The target is an HPr domain-containing protein from Spirochaetaceae: MEKTSAIIHNEKGIHVRPSGLIFKAIMGYSGTIIVTKDGVDTEINDIISILTLGLGHNCQIEISVNGENEKEMIGILKGLFEKSYEFEEQ

The starting binder is a 119-residue nanobody: QVQLVESGGGLVQPGGSLRLSCAASGFTFSDYSWYWVRQAPGKGPEWLSHMNPSGSTIKYTDSVKGRFTISRDNAKNTLYLQMNSLKPDDTAVYYCVALNEEDPDEAYWGQGTQVTVSS

Folding the sequences together gives this model.
């Protein structure tokens, strides 16, 4: 099991596009991914579960990955949750 | 040019109804997943409703299930959100979003429309 913290830098938070990119990265992963926000654990496994987190700008979370290649997966996830997407949909 | 334009927001009393419109210029609805999302000041985005590209699968978040209805009119190229039994907690800017699930870098938003529920 790997754990790390992440801070949401994107101005609009983890909206539909960031959620889609995170889902694309975890699609087909056999392990368990849990995001903890304000002491509440949520397993993420699809776009809807990621959107349901309601992650706004400057929100702090903990990411937990338990499974095969968990060190690589948690690094990818930290990067995607922290990425600035401020562009760009426009 | 592709464009999403939300309209239909406004000030309404608790228990009231509003219908939001999202005019989708230059889109083919079946190429995208469609979402309604809202965001109140100082809060994270909240997903409300999702319609898959064919329009055959529709989902709602629990807090709006039974009160809000997503629909579309392909002839008018417009997505709708019917909002009934509105509560003060529904106050937010409402956005329609188109996402290409095969290529999530391709996503589009409108400018948003303000909904205020207050007596």
């Amino acid at each position: 099991m790997e754990k790390t913290s992440a801070i949401i830098h994107n101005e609009k938070g983890i909206h539909v596009r960031p959620s889609g990119l995170i889902f694309k990265a975890i699609m087909g992963y056999s392990g368990t991914i849990i995001v903890t926000k304000d002491g509440v654990d949520t397993e993420i496994n699809d776009i809807i579960s990621i959107l349901t987190l309601g992650l706004g700008h400057n929100c702090q979370i903990e990411i937990s990955v338990n499974g095969e290649n968990e060190k690589e997966m948690i690094g990818i996830l930290k990067g995607l949750f922290e990425k600035s997407y401020e562009f760009e949909e426009q | 040019q592709v464009q999403l334009v939300e309209s239909g927001g406004g000030l309404v009393q608790p228990g009231g109804s509003l219908r939001l419109s999202c005019a989708a210029s230059g889109f083919t609805f079946s190429d995208y997943s469609w979402y309604w999302v809202r965001q109140a000041p100082g809060k994270g985005p909240e997903w409300l409703s999702h319609m898959n590209p064919s329009g055959s699968t529709i989902k709602y978040t629990d807090s709006v299930k039974g009160r809000f209805t997503i629909s579309r009119d392909n002839a008018k190229n417009t997505l709708y959100l019917q909002m009934n039994s509105l509560k003060p907690d529904d106050t937010a800017v409402y956005y329609c979003v188109a996402l290409n699930e095969e290529d999530p870098d391709e996503a589009y938003w409108g400018q948003g429309t303000q909904v205020t529920v207050s007596s």

The site takes in helical target residues, including V16, R17, G20, K24, I47, I48 and L51, and loop residues such as K12 and H15. The nanobody meets it with CDR3, part of CDR1 and several framework side chains. Numbering is sequential along each chain and follows no antibody scheme.

Every structure here, and every statement about binding, is computed rather than measured. Each variant is built on the current lead, initially the starting design, and compared with it. Substitutions are always in the binder.

What does L99G do? L99, in CDR3, rests against the target's V16.

Prediction: The variant ranks far lower, and no reliable binding pose emerges. Glycine removes a hydrophobic side chain and loosens the backbone, and either could undermine this part of the loop.

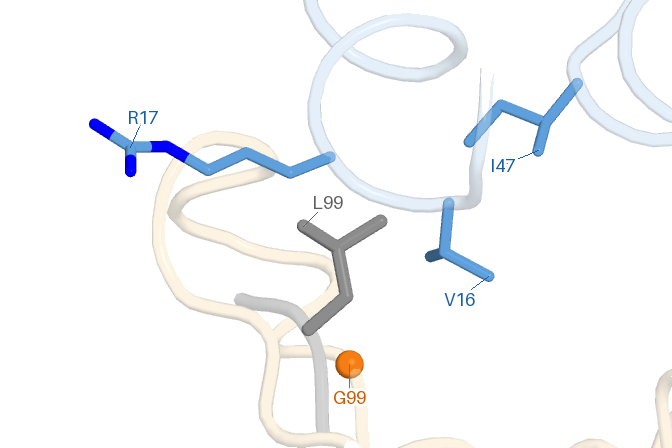
L99G beside target V16, R17 and I47, with the old side chain in gray, the new one in orange and target residues in blue. Throughout, dashed lines are the polar contacts of just the one model drawn; the text goes by what most predictions agree on, which may be fewer bonds.

How does P104I fare? This CDR3 proline lies against the target's G20, L21 and K24.

Prediction: Predicted affinity falls, and the model cannot place the binder with confidence. A bulky hydrophobic side chain may fit poorly here, though there are no dependable contacts to confirm it.

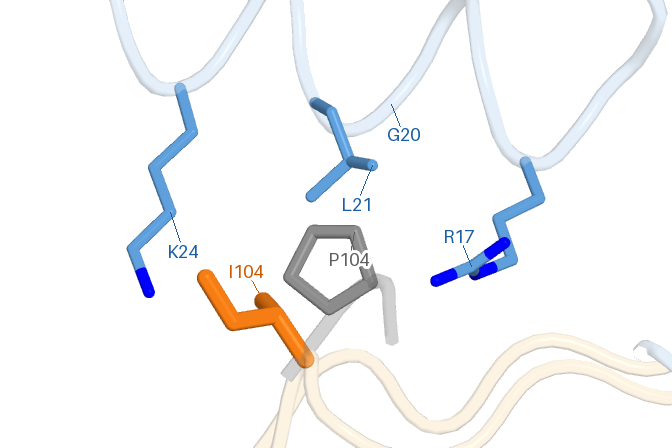
P104I laid onto the earlier pose, with target R17, G20, L21 and K24.

What about S30D/S56D/D105L/A107L? S30 in CDR1 and S56 in CDR2 make no steady target contact. In CDR3, D105 forms a salt bridge and a backbone hydrogen bond with the target's R17, and A107 packs against that same arginine.

Prediction: The modelled interaction gets much weaker, with no settled pose. Two leucines might crowd R17, but four simultaneous substitutions leave the cause open.

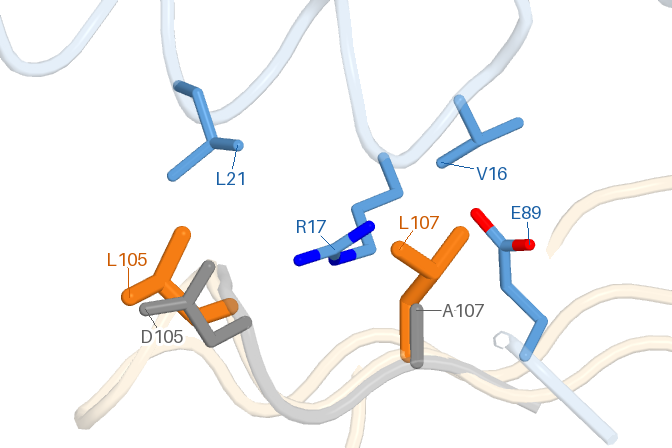
D105L and A107L laid onto the earlier pose, with target V16, R17, L21 and E89.

What happens with Y35F, which removes a hydroxyl? Y35, in CDR1, touches the target's V16 and L51.

Prediction: The ranking is essentially unchanged, so the starting design stays. F35 keeps both contacts and adds I47, while binder H50 picks up target I48. The hydroxyl seems dispensable against these nonpolar neighbors.

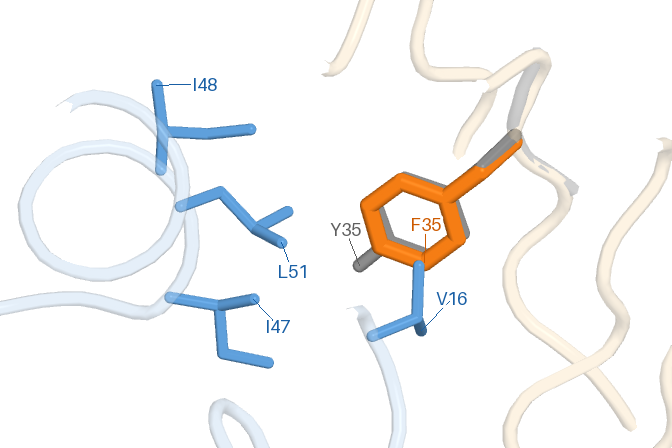
Y35F with target V16, I47, I48 and L51.

How does P104K compare? It puts a long, positively charged side chain where proline meets target G20, L21 and K24.

Prediction: Predicted affinity holds about level, and the lead is unchanged. K104 packs against target F23 instead. Binder D105 switches its salt bridge from R17 to K24, and binder Y108 reaches target Q90. The loop appears to trade one set of contacts for a comparable one.

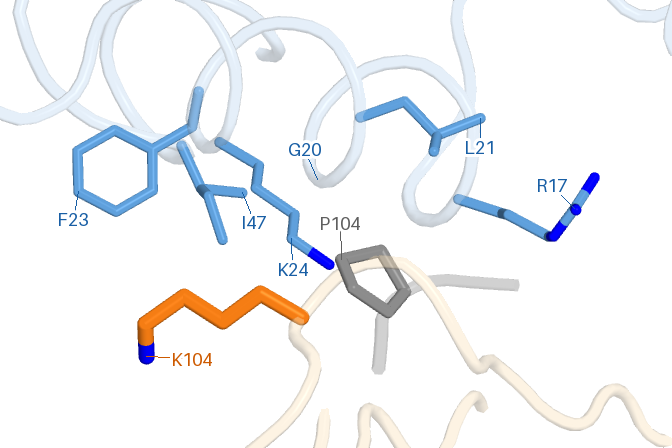
P104K with target R17, G20, L21, F23, K24 and I47.

And P104T, which places a small polar residue against the same G20, L21 and K24?

Prediction: This variant ranks about even with the lead and is not kept. T104 touches target G20 and hydrogen-bonds to its backbone. Binder D103 and D105 both pair with K24, and the salt bridge to R17 goes. Since threonine is branched like isoleucine, neither branching nor the loss of proline alone explains the P104I result.

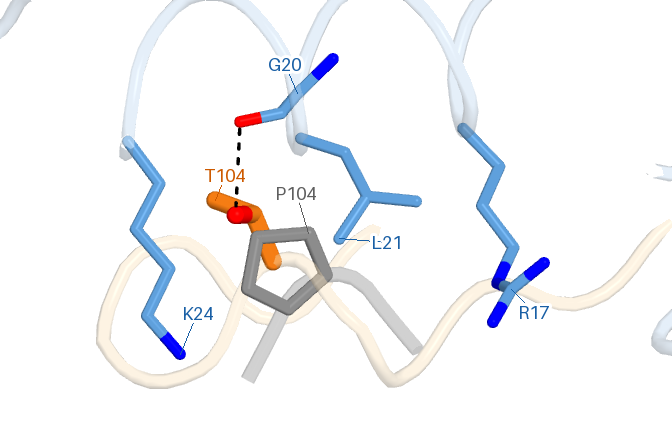
P104T with target R17, G20, L21 and K24.

What does A107L do by itself? The small CDR3 alanine sits against the target's R17.

Prediction: Predicted affinity drops sharply, and no trustworthy pose is found. There is probably too little room for leucine beside R17. This substitution could account for the earlier four-part result, although that does not clear its three companions.

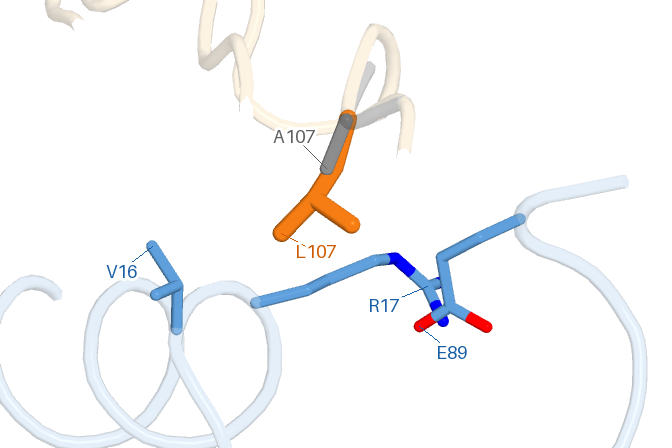
A107L laid onto the earlier pose, with target V16, R17 and E89.

What follows from D105G? The aspartate holds target R17 through both a salt bridge and a backbone hydrogen bond.

Prediction: The modelled interaction gets stronger, and this variant becomes the current lead. G105 keeps the hydrogen bond, which needs no side chain. Binder D103 gains a salt bridge with target K24, and P104 shifts from L21 toward F23. Glycine may let the loop settle in a way that outweighs the lost charge pair.

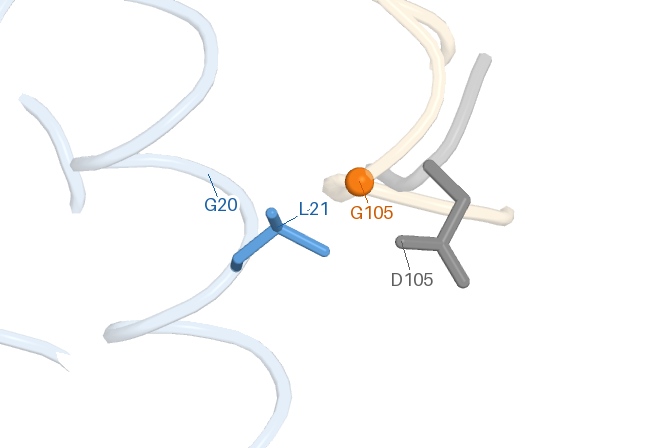
D105G, with the old binder laid onto the new pose, beside target G20 and L21.

How does G105T go? G105 currently contributes just its backbone hydrogen bond to target R17.

Prediction: It ranks lower, so glycine stays. T105 preserves the hydrogen bond and adds packing against target L21, but the bridge between binder D103 and target K24 disappears. That bridge is also absent in the starting design, suggesting that a side chain at 105 can push the loop from its preferred position.

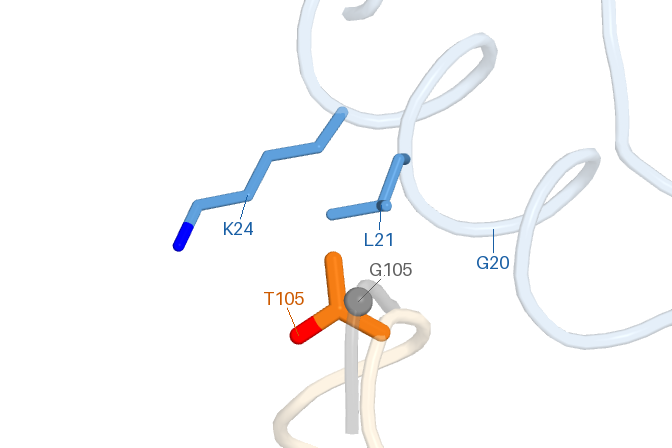
G105T with target G20, L21 and K24.

What is the effect of Y35R? In the current lead, Y35 leans on the target's I48 and L51.

Prediction: The variant ranks far below the lead and has no convincing pose. Burying a charge among aliphatic side chains is the likely cost, since uncharged phenylalanine is tolerated here.

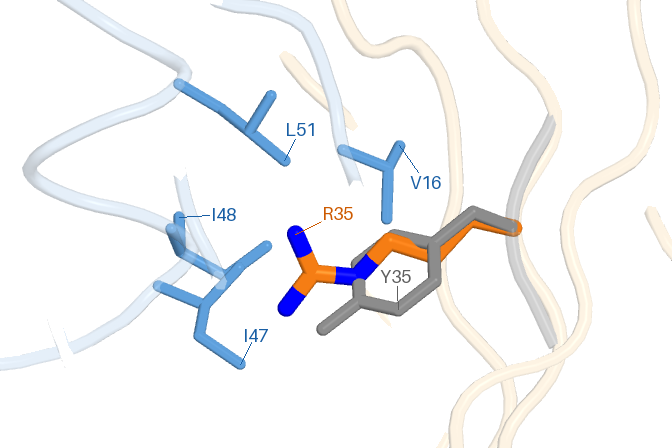
Y35R laid onto the earlier pose, with target V16, I47, I48 and L51.

What about V97T, which swaps a methyl for a hydroxyl? V97, at the base of CDR3, contacts the target's V16.

Prediction: Predicted affinity rises, and V97T joins the lead. T97 still touches V16, and three other binder residues gain contacts: Y35 with I47, Y95 with H15 and P104 with M27. A small reseating of the binder may be responsible, though the contacts reveal no direct role for the hydroxyl.

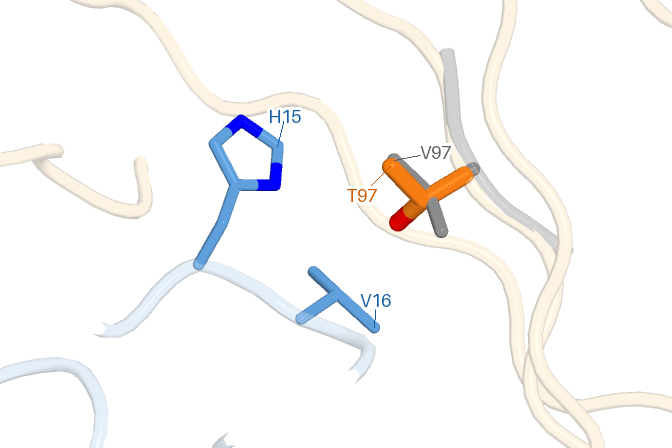
V97T with target H15 and V16.

How does Y35M/H50K/L99Y/Y108F compare? Y35 touches target I47 and L51, H50 in CDR2 touches I48, and L99 touches V16 and I47. Y108, in CDR3, has no steady partner.

Prediction: The combination ranks higher, and all four substitutions carry forward. M35 and K50 keep their predecessors' contacts, Y99 touches only I47, and F108 remains unengaged. Binder A107 loses contact with R17. The hydrophobic patch may be fitted more comfortably, but the contacts do not explain the gain, and no single substitution can be credited.

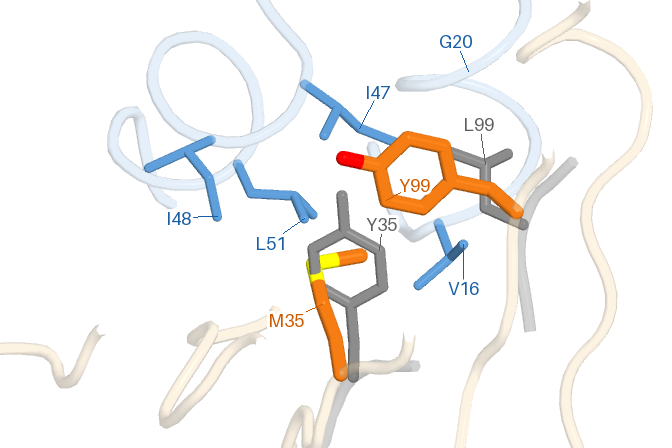
Y35M and L99Y with target V16, G20, I47, I48 and L51.

What does Y99W change? It enlarges the aromatic ring that lies against target I47.

Prediction: The modelled interaction weakens, and tyrosine stays. W99 still meets I47, but the binder's framework residue W47 loses target T52. The larger ring may nudge the binder away. Together with L99G, this suggests that position 99 needs bulk, within limits.

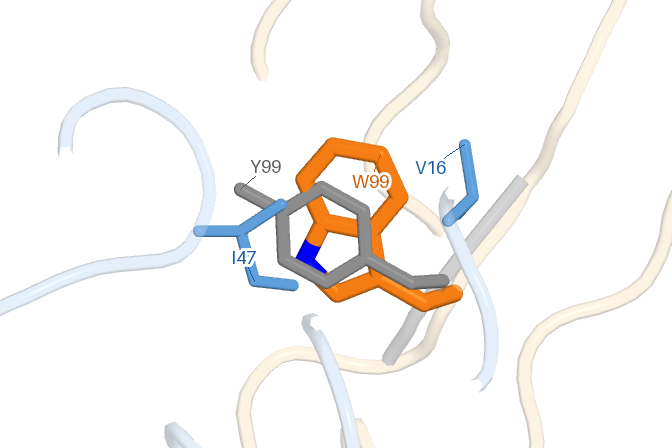
Y99W with target V16 and I47.

What comes of K50W/T97H/E101L/P104I? K50 contacts target I48, and T97 contacts V16. In the CDR3 loop, E101 only grazes F23 and M27, while P104 sits against G20, F23, K24 and M27.

Prediction: Predicted affinity falls steeply, and the binder finds no dependable placement. P104I is a suspect, given its result in the starting design, but the larger rings at 50 and 97 could also crowd the interface. The effects cannot be separated.

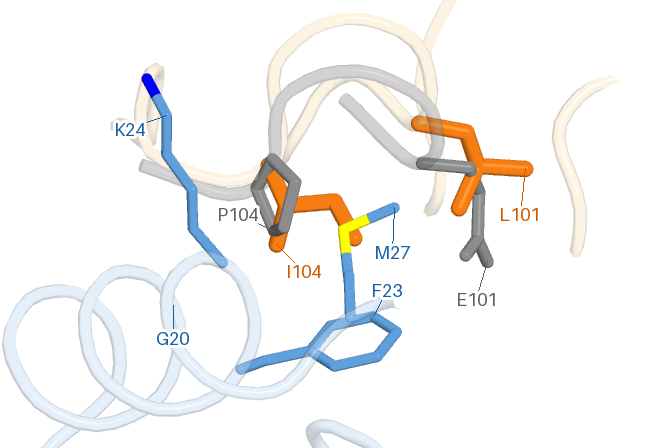
P104I and E101L laid onto the earlier pose, with target G20, F23, K24 and M27.

How does D103P fare? D103, in CDR3, forms the salt bridge with target K24.

Prediction: This variant ranks much lower, with its pose unresolved. Proline removes the negative charge and restricts the backbone directly before another proline. Lost charge pairing, a distorted loop or both could be responsible.

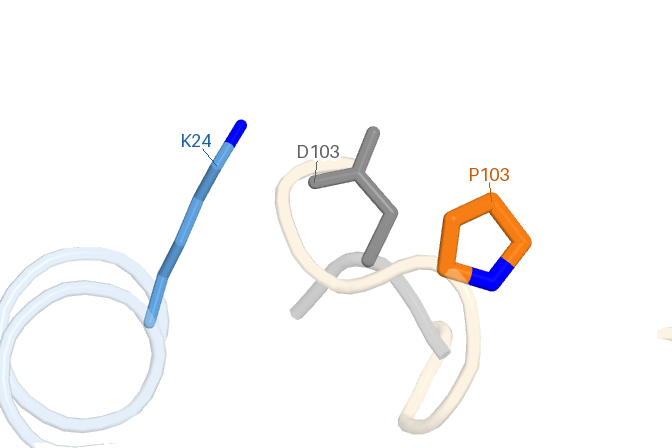
D103P laid onto the earlier pose, with target K24.

What about E102D, which shortens an acidic CDR3 side chain? E102 only brushes the target's M27.

Prediction: Predicted affinity hardly moves, and the lead keeps E102. D102 makes the same marginal contact, as might be expected for a conservative change at the rim of the interface.

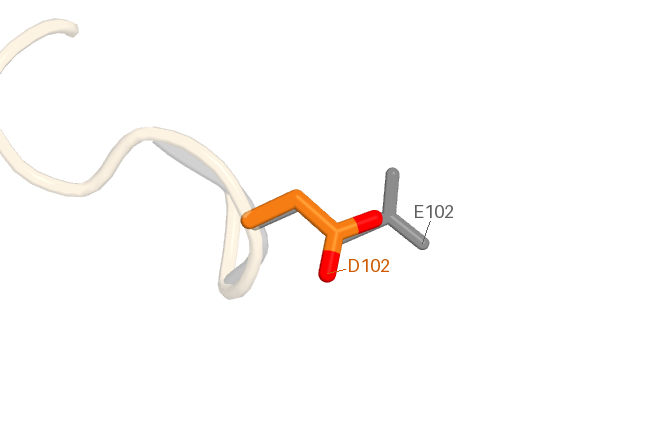
Close-up of E102D, with no target residue near enough to be drawn.

What happens with T97S? Threonine packs against target V16, and serine keeps its hydroxyl while dropping its methyl.

Prediction: The variant ranks below the lead. S97 still touches V16, but binder W47 loses target T52. With threonine ahead of both valine and serine, the position seems to favor a small branched shape combined with a hydroxyl.

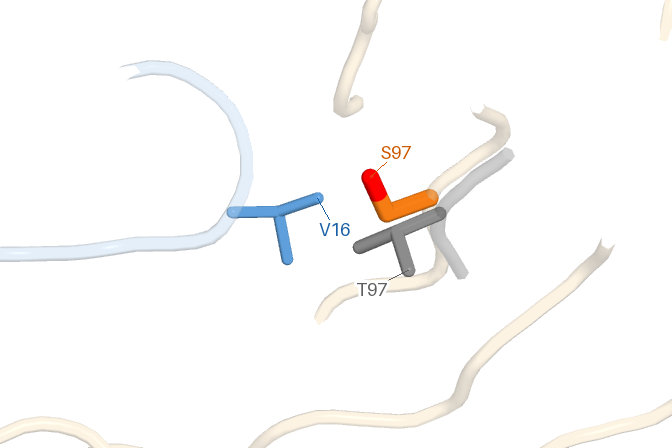
T97S with target V16.

How does M35I compare? The flexible methionine reaches the target's I47 and L51.

Prediction: The modelled interaction strengthens, making this the current lead. I35 touches only L51, so the gain does not come from additional partners. A compact, less flexible hydrophobic side chain may fit this spot at a lower cost.

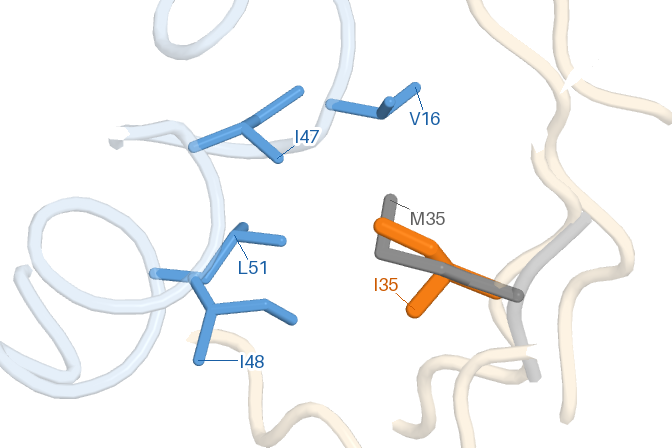
M35I with target V16, I47, I48 and L51.

What does I35Y/Y99L/D103Y/G105L do? It restores the starting residues at 35 and 99, where I35 touches target L51 and Y99 touches I47. It also replaces D103, which pairs with K24, and G105, whose backbone bonds to R17.

Prediction: Predicted affinity falls a long way. Y35 spreads over V16, I47, I48 and L51, L99 touches V16 and I47, and binder E101 and A107 gain I47 and R17. However, Y103 has no steady partner, and L105 touches L21 without the hydrogen bond to R17. Binder Y95 loses K12 and H15, and P104 loses F23. Extra hydrophobic contact apparently cannot offset these losses, although the blame cannot be assigned to one substitution.

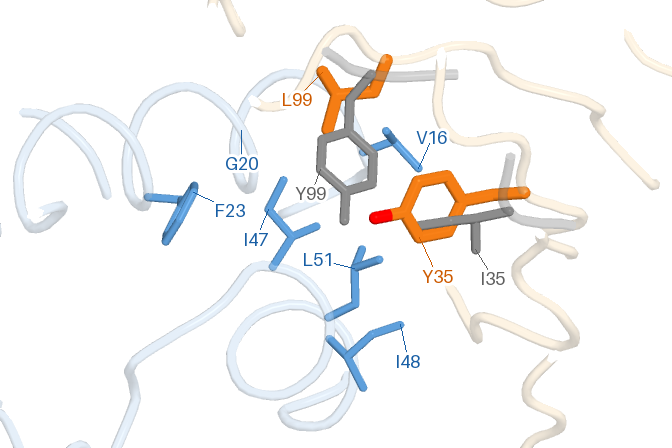
I35Y and Y99L with target V16, G20, F23, I47, I48 and L51.

The best design overall is the lead reached with M35I. It carries Y35I/H50K/V97T/L99Y/D105G/Y108F relative to the start, ranks far higher, and has a confidently predicted interface.

Its sequence is: QVQLVESGGGLVQPGGSLRLSCAASGFTFSDYSWIWVRQAPGKGPEWLSKMNPSGSTIKYTDSVKGRFTISRDNAKNTLYLQMNSLKPDDTAVYYCTAYNEEDPGEAFWGQGTQVTVSS

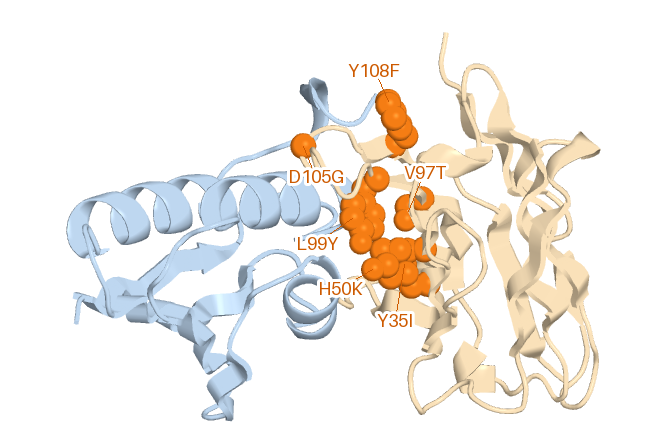
The whole final complex, with the target in pale blue, the binder in pale orange and side chains that differ from the start as orange spheres.

So what does this target want from a binder? Over its hydrophobic patch of V16, I47, I48 and L51, the predictions favor well-sized side chains more than extra contacts. That means a compact hydrophobe such as isoleucine at binder position 35, threonine at 97, and a substantial residue short of tryptophan at 99. Y99 and K50 serve in the best design, though they arrive as part of a group.

Along the target helix from R17 to M27, the predictions favor an acidic D103 paired with K24, and glycine at 105 with its backbone bonded to R17. Alanine suits 107. P104 packs broadly, although lysine and threonine are tolerated there in the starting design.

The binder's framework carries much of the rest, and none of these residues is varied. W47 packs on target I48, L51 and T52 and hydrogen-bonds to T52. V37, P45, Y95 and W109 surround target H15, while Q39 and Y95 hydrogen-bond to K12.

The predictions argue against arginine at 35, serine at 97, glycine or tryptophan at 99, proline at 103, isoleucine at 104, and added bulk at 105 or 107.